# Substitutions on a Three-Sided Grip: A Minibinder Against a Nucleoid-Associated Protein

## The starting design and how it sits

The target is a nucleoid-associated protein from Bacteroidota, possibly a single domain of it. Proteins of this class bind bacterial DNA and help organize the chromosome.

Target sequence: MFGDLMGKLKEAQKQMEQIKGRLNNIYVNAESTDKDIKVTINGNRVVRDIVIDKALLINGNTEELQNKLVHTINKAIEQANKLNESEMQGAAKSMLPGFPGL

The binder is a helical minibinder of 94 residues.

Starting design: SRLKRKILLLLRALIRIARRVIPNPTPVRQRALDAFLREVERLENDDGDDDAHMAIYHRAADRFVQVMILRGQPAITQEVIDEVEEIAERVERL

Computed backbone of the complex, before any changes:
């Protein structure tokens, strides 16, 4: 009698896991203001690569490097969050017509 | 009717699950929860037949799934699915 509810919940769970799987393979880049640091992150917030300009290492300012890394990584996380939200919103809208999408 | 009462028992249990899993809903989630609660209220006040009650149940079930799907972090865990299944089986035996 109520098995359709369990089916709806299991299908929604399956769709969300499939979206999570796709997000593992979608990447965005964030750069520091001077473009001397680039961070590559996926839609599930896994950092895959960091590229640092040699000039920043040669000049030997550890505090500057650390501050730029923190800022650039947090930028990357923000971009990954937007990608994740966009993917989740699109899937929920197509899977459950009438879902508010906000 | 017996069917109406069984549906209400299940839907009221779903309200408790949603409130437990989502204690501080965002405005978006609150609007989805309110839509679900309106379907439960509609059923409480509906004097129709079993087909009318089942129609309301199906809308309520869809609204519950919408509540449980968060932007960026769905609340549908295997634990939640198992709990809903256990409650549904118990209610059906009444």
């Amino acid at each position: 009698m109520f098995g359709d509810l369990m089916g709806k919940l299991k299908e929604a769970q399956k769709q969300m896991e499939q979206i999570k799987g796709r997000l593992n393979n979608i990447y965005v880049n964030a750069e520091s203001t001077d473009k001397d640091i680039k961070v590559t992150i996926n839609g599930n917030r896994v950092v895959r690569d960091i590229v640092i300009d040699k000039a920043l290492l040669i000049n030997g300012n550890t505090e500057e490097l650390q501050n730029k890394l923190v800022h650039t990584i947090n930028k990357a996380i923000e971009q990954a969050n937007k990608l994740n939200e966009s993917e989740m919103q699109g899937a929920a809208k197509s899977m459950l017509p009438g879902f508010p999408g906000l | 009717s017996r069917l109406k009462r069984k549906i209400l028992l299940l839907l009221r249990a779903l309200i408790r699950i949603a409130r437990r899993v989502i204690p501080n809903p965002t405005p978006v989630r609150q609007r989805a929860l309110d839509a679900f609660l309106r379907e439960v209220e509609r059923l409480e006040n509906d004097d129709g037949d079993d087909d009318a009650h089942m129609a309301i149940y199906h809308r309520a079930a869809d609204r519950f799934v919408q509540v449980m799907i968060l932007r960026g972090q769905p609340a549908i865990t295997q634990e939640v699915i198992d709990e809903v299944e256990e409650i549904a089986e118990r209610v059906e035996r009444l």

The structures and binding effects described here are all computed, not measured, and any of them may be mistaken.

In the model, three binder helices share most of the work. Helix 1 lays L3, I7, L10 and L14 along the start of the target, against M1, F2 and L5. Helix 3 mixes chemistry: Y57 and H58 hydrogen-bond to the target's D4, D62 forms a salt bridge with K8, and F64, V65, Q66 and I69 reach L9, K8, L96, F99 and A92. Helix 4 sets I76, I81 and V84 against the target's first helix, mainly around L9, while E92 hydrogen-bonds to the backbone of M1. The surface being gripped is therefore largely greasy, with a few charged residues among the hydrophobic ones.

## L10->F

L10 lies in helix 1 of the binder, where its side chain rested on the target's F2. The substitution exchanged a branched aliphatic group for an aromatic ring.

Adding L10->F to the binder should make binding no different, so the running best remained the starting design. F10 still met F2 and also reached L5, but Y57 and V84 each gave up a contact nearby. Both side chains are hydrophobic, which probably explains why a greasy patch accepted either.

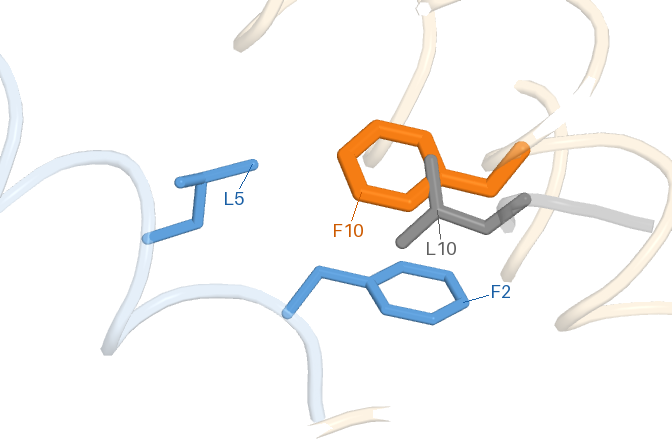
L10->F in the binder, with the old side chain in gray, the new one in orange, and the target's F2 and L5 in blue. Throughout, dashed lines are the polar contacts of just the one model drawn; the text counts only contacts that most of the models share.

## V28->R

V28, in helix 2, made only slight contact with the target's L102. Arginine is longer and positively charged.

Under V28->R, the affinity of this binder is not expected to move, and the running best stood. R28 found no lasting partner on the target. Since the valine had contributed so little, there was probably little to lose.

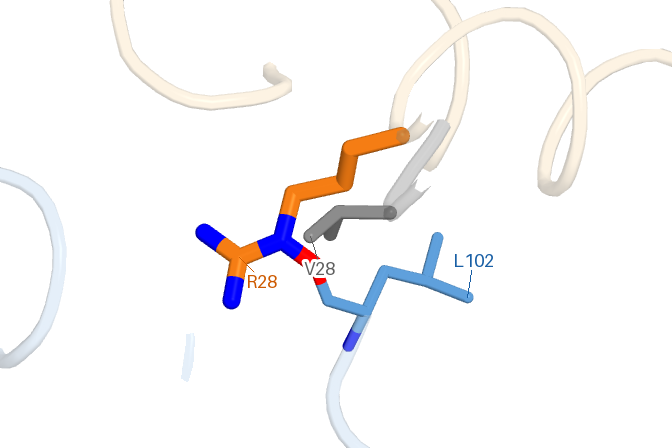
V28->R in the binder, shown with the target's L102.

## L10->F with M68->L

This variant returned to L10, which sat on F2, and paired it with M68 in helix 3, which had no steady target contact. Both substitutions exchanged one hydrophobic side chain for another.

Against the running best, L10->F with M68->L is predicted to leave the binder unchanged, and neither substitution was kept. F10 again covered F2 and L5, while L68 only grazed L9. V65 and A61 lost their contacts with K8. Greasy character was preserved at both positions, which fits the flat result.

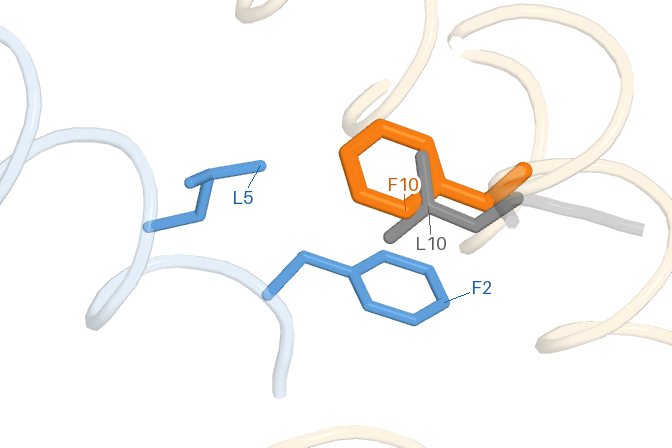
L10->F, from the variant that also carried M68->L, shown with the target's F2 and L5.

## M68->L

Here the helix 3 substitution was made alone. M68 had no steady partner on the target, and leucine is a similarly hydrophobic but more compact side chain.

The M68->L variant looks like neither a better nor a worse binder than the running best by prediction, so M68 stayed. L68 lightly touched L9; elsewhere, I76 gained A12 and L14 lost L5. Such a marginal new contact would not be expected to count for much.

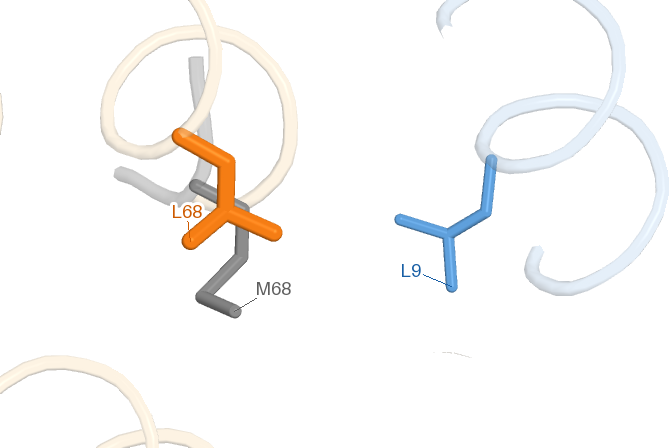
M68->L in the binder, shown with the target's L9.

## I69->M

I69, in helix 3, packed against A92 on the target's later helix. Methionine is a longer, more flexible hydrophobic residue.

Adding I69->M to the binder should, on the model's estimate, make binding no different; isoleucine was retained. M69 kept A92 and added A12 and M95, yet these extra contacts brought no predicted gain. The contacts alone do not explain why.

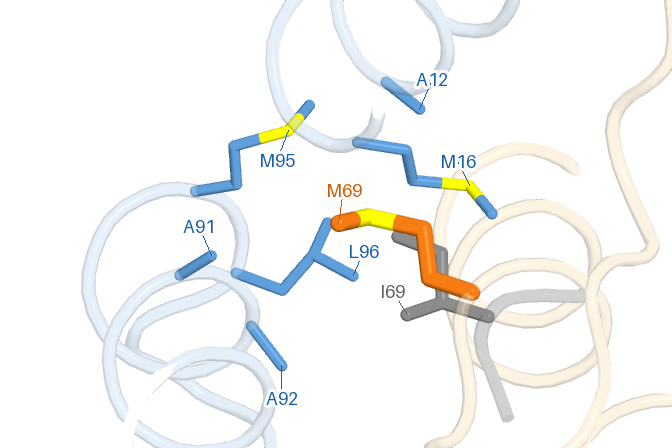
I69->M in the binder, shown with the target's A12, M16, A91, A92, M95 and L96.

## V65->I

V65, also in helix 3, touched K8 and L96. Isoleucine adds one carbon to the same branched shape.

Under V65->I, the affinity of this binder is predicted not to move, and the substitution was not carried forward. I65 held K8 and L96 and picked up L9, but L14 lost L5 and A61 lost K8. The small hydrophobic gain may have been offset by those losses.

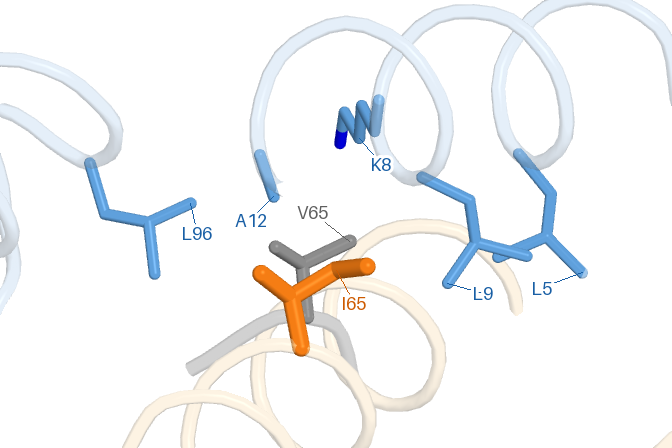
V65->I in the binder, shown with the target's L5, K8, L9, A12 and L96.

## V28->L with I69->A

This variant enlarged V28, which lightly touched L102, and trimmed I69, which packed on A92.

Against the running best, V28->L with I69->A is predicted to leave the binder no better and no poorer, so both original residues stayed. L28 now packed properly on L102, whereas A69 had only faint contact with A12, M16 and M95. A gain in greasy surface at one position may have balanced a loss at the other, though the pair cannot separate the two effects.

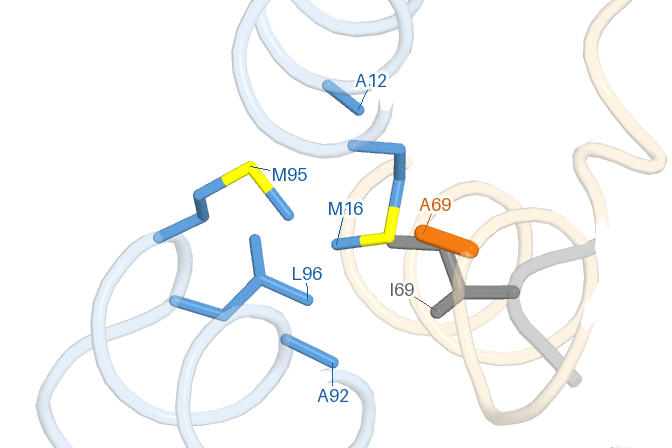
I69->A, from the variant that also carried V28->L, shown with the target's A12, M16, A92, M95 and L96.

## L10->Q with E85->M

L10 sat on F2 from helix 1, and E85 lay over M6 from helix 4. The first substitution introduced a polar amide; the second removed a negative charge.

The L10->Q with E85->M variant looks like a worse binder than the running best in the predictions, and it was set aside. The model did not place it reliably, so no new contacts can be read. Polar glutamine facing F2 is a plausible cause, but the effect of E85->M was never isolated.

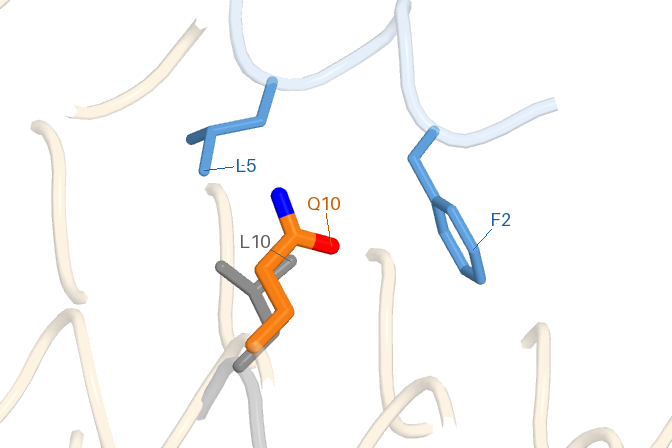
L10->Q, from the variant that also carried E85->M, shown with the target's F2 and L5.

## E85->R with A88->L

Both positions are in helix 4. E85 packed on M6, and A88 on F2. One substitution reversed a charge, and the other enlarged a small hydrophobic residue.

Adding E85->R with A88->L to the binder should make binding no different, according to the prediction, and neither was adopted. R85 still covered M6 but put a positive charge near the target's K10, while L88 reached both F2 and M6. Charge repulsion may have cancelled a hydrophobic gain.

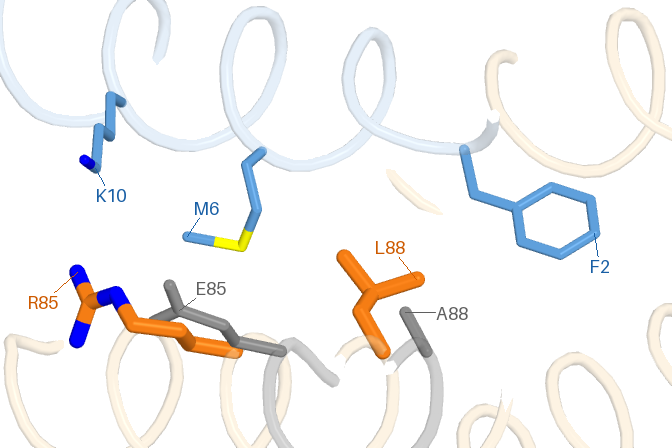
E85->R and A88->L in the binder, shown with the target's F2, M6 and K10.

## T77->V

T77, in helix 4, only brushed the target's Q13. Valine has a similar size but replaces threonine's hydroxyl with a methyl group.

Under T77->V, the affinity of this binder is predicted to move sharply upward, a large improvement. The variant became the new running best, and V77 was carried forward. V77 packed on Q13 and M16; V65 and M68 also gained L9, and V28 gained Q89, although I76 lost L9. The likeliest reason is that a wholly nonpolar side chain suits the surface around M16 better than one bearing a hydroxyl.

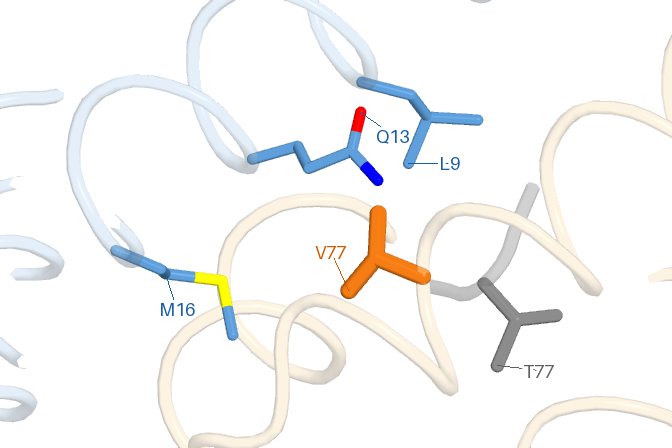
T77->V in the binder, shown with the target's L9, Q13 and M16.

## D62->N

D62, in helix 3, formed a salt bridge with the target's K8 and also packed on L96. Asparagine has nearly the same size but no charge.

Against the running best, D62->N is predicted to leave the binder unchanged, so aspartate stayed. N62 kept a hydrogen bond to K8. That remaining polar contact may have made up for the lost charge attraction.

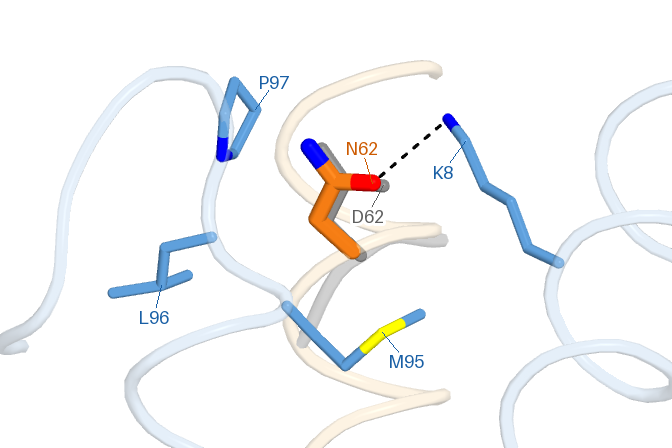
D62->N in the binder, shown with the target's K8, M95, L96 and P97.

## Y57->F with R63->T

Both residues are in helix 3. Y57 packed on F2 and hydrogen-bonded to D4, while R63 lightly touched L96, F99 and P100. The variant removed a hydroxyl and a positive charge.

The Y57->F with R63->T variant looks like neither a better nor a worse binder than the running best, as far as the model can tell, and it was not kept. F57 lost the bond to D4 but held F2 and added L5; T63 packed on F99. Retaining the aromatic ring may have compensated for the missing hydrogen bond.

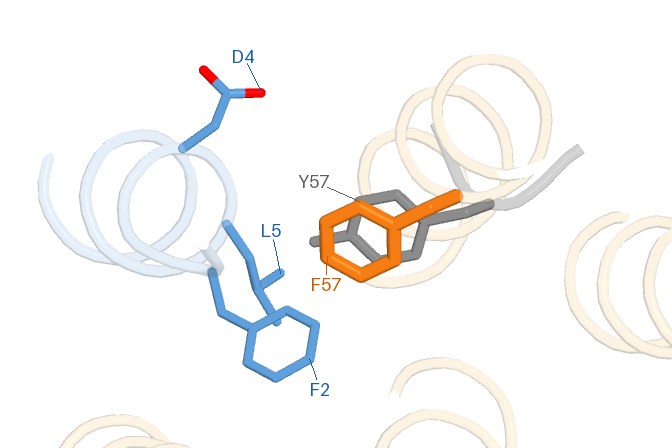
Y57->F, from the variant that also carried R63->T, shown with the target's F2, D4 and L5.

## Q66->I with I87->E

Q66, in helix 3, hydrogen-bonded to the backbone of A92 and packed on L96. I87, in helix 4, had no steady target contact.

Adding Q66->I with I87->E to the binder should make binding tighter, by a plain predicted margin. Both substitutions joined T77->V in the new running best. I66 packed on A92, M95 and L96, and A35 gained F99; E87 still touched nothing steadily. A greasy side chain probably suits this hydrophobic patch, but the two substitutions were not tested apart.

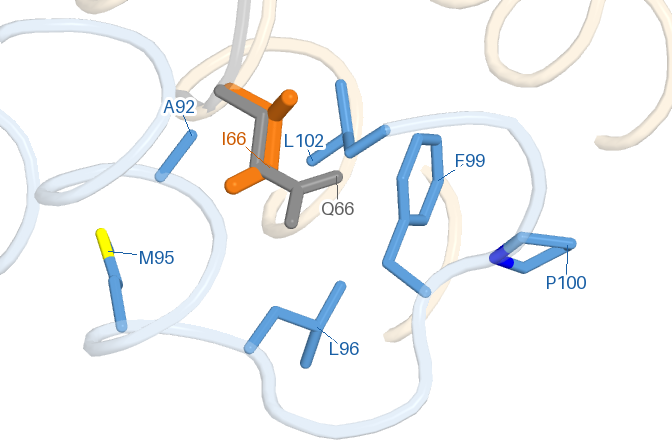
Q66->I, from the variant that also carried I87->E, shown with the target's A92, M95, L96, F99, P100 and L102.

## G72->S

G72 sits in the loop between helices 3 and 4, where it lightly touched M16, N84 and M88. Serine adds a small polar side chain.

Under G72->S, the affinity of this binder is predicted to move downward, and glycine was kept. S72 packed on M88, but I69 lost A91 and Q78 lost Q13. The added bulk may have disturbed a close fit.

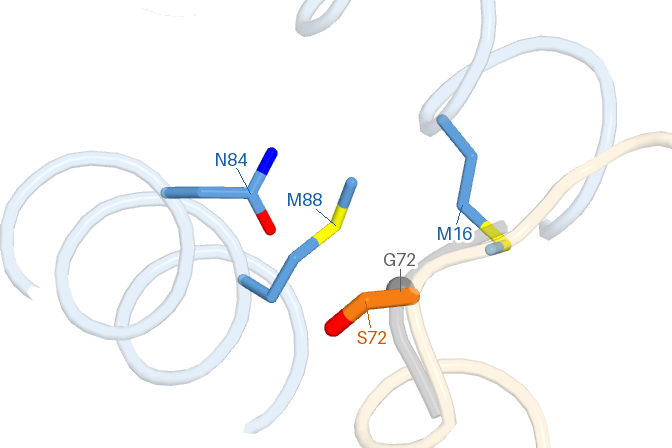
G72->S in the binder, shown with the target's M16, N84 and M88.

## A32->S

A32, in helix 2, made faint contact with F99. Serine is scarcely larger, but it is polar.

Against the running best, A32->S is predicted to leave the binder poorer, so alanine remained. S32 had no steady contact, A35 lost F99, and L70 lost L102. A hydroxyl is probably less welcome than a methyl group beside these hydrophobic residues.

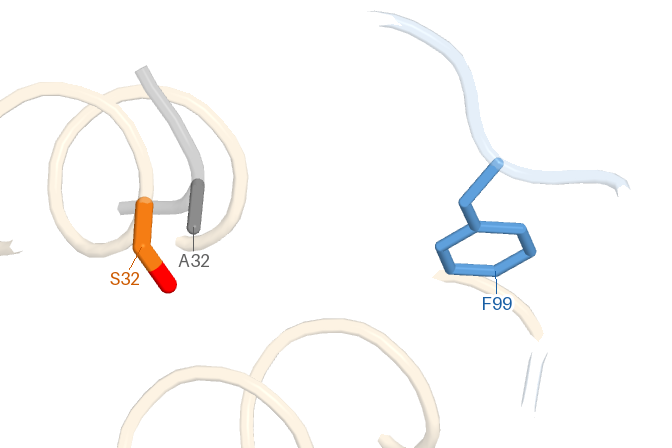
A32->S in the binder, shown with the target's F99.

## Y57->E with I81->W

Y57, in helix 3, packed on F2 and hydrogen-bonded to D4. I81, in helix 4, packed on L9, K10 and Q13. The substitutions brought in an acid and a large aromatic ring.

The Y57->E with I81->W variant looks like a worse binder than the running best, again by prediction, and was not carried forward. E57 kept F2 but lost the bond to D4; W81 gained M6 and lost Q13. A88 lost F2, and E92 lost its contacts with M1. Placing an acid near acidic D4 may have hurt, though tryptophan's share is unknown.

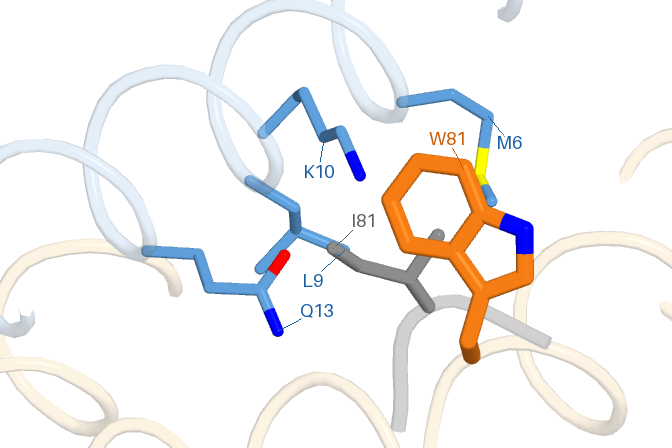
I81->W, from the variant that also carried Y57->E, shown with the target's M6, L9, K10 and Q13.

## The best design

The best design overall carries T77->V, Q66->I and I87->E, and it is predicted to bind far better than the starting design.

Final design: SRLKRKILLLLRALIRIARRVIPNPTPVRQRALDAFLREVERLENDDGDDDAHMAIYHRAADRFVIVMILRGQPAIVQEVIDEVEEEAERVERL

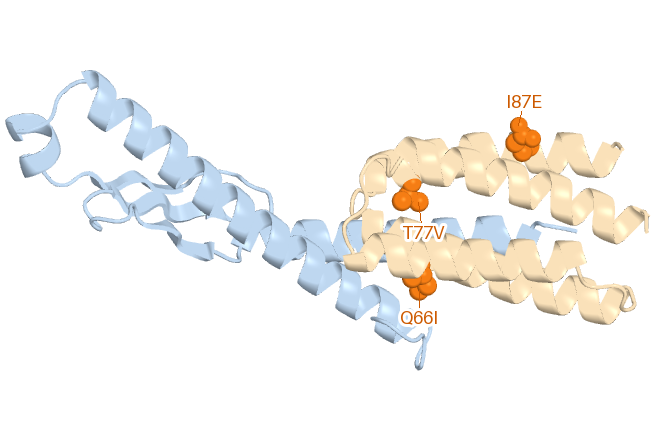
The whole final complex, with the target in pale blue, the binder in pale orange, and the side chains that differ from the starting design as orange spheres.

## What this target wants from a binder

The predictions favor a broad hydrophobic grip, with polar groups confined to places where the target offers them a partner. The clearest single lesson is at position 77, where a small, wholly nonpolar side chain against Q13 and M16 is favored over threonine. Position 66 appears to want a greasy residue against A92, M95 and L96, with the reservation that I87->E came along with it.

Along helix 1, position 10 should stay hydrophobic to cover F2: leucine and phenylalanine were predicted to serve equally, while glutamine appeared only in a poorer pair. Positions 65 and 69 also face greasy surface, but reshaping their side chains brought no predicted gain. Position 28 tolerated quite different residues.

Polar contacts matter selectively. At position 62, either a charged or a neutral partner for K8 seems acceptable. At position 57, an aromatic ring over F2 looks more useful than an acid near D4, although both tests there included a second substitution. Position 85 gave no clear verdict, since its charge was altered only in company.

The predictions also advise against adding even a small polar side chain at the tight spots: glycine is favored at position 72, and alanine at position 32.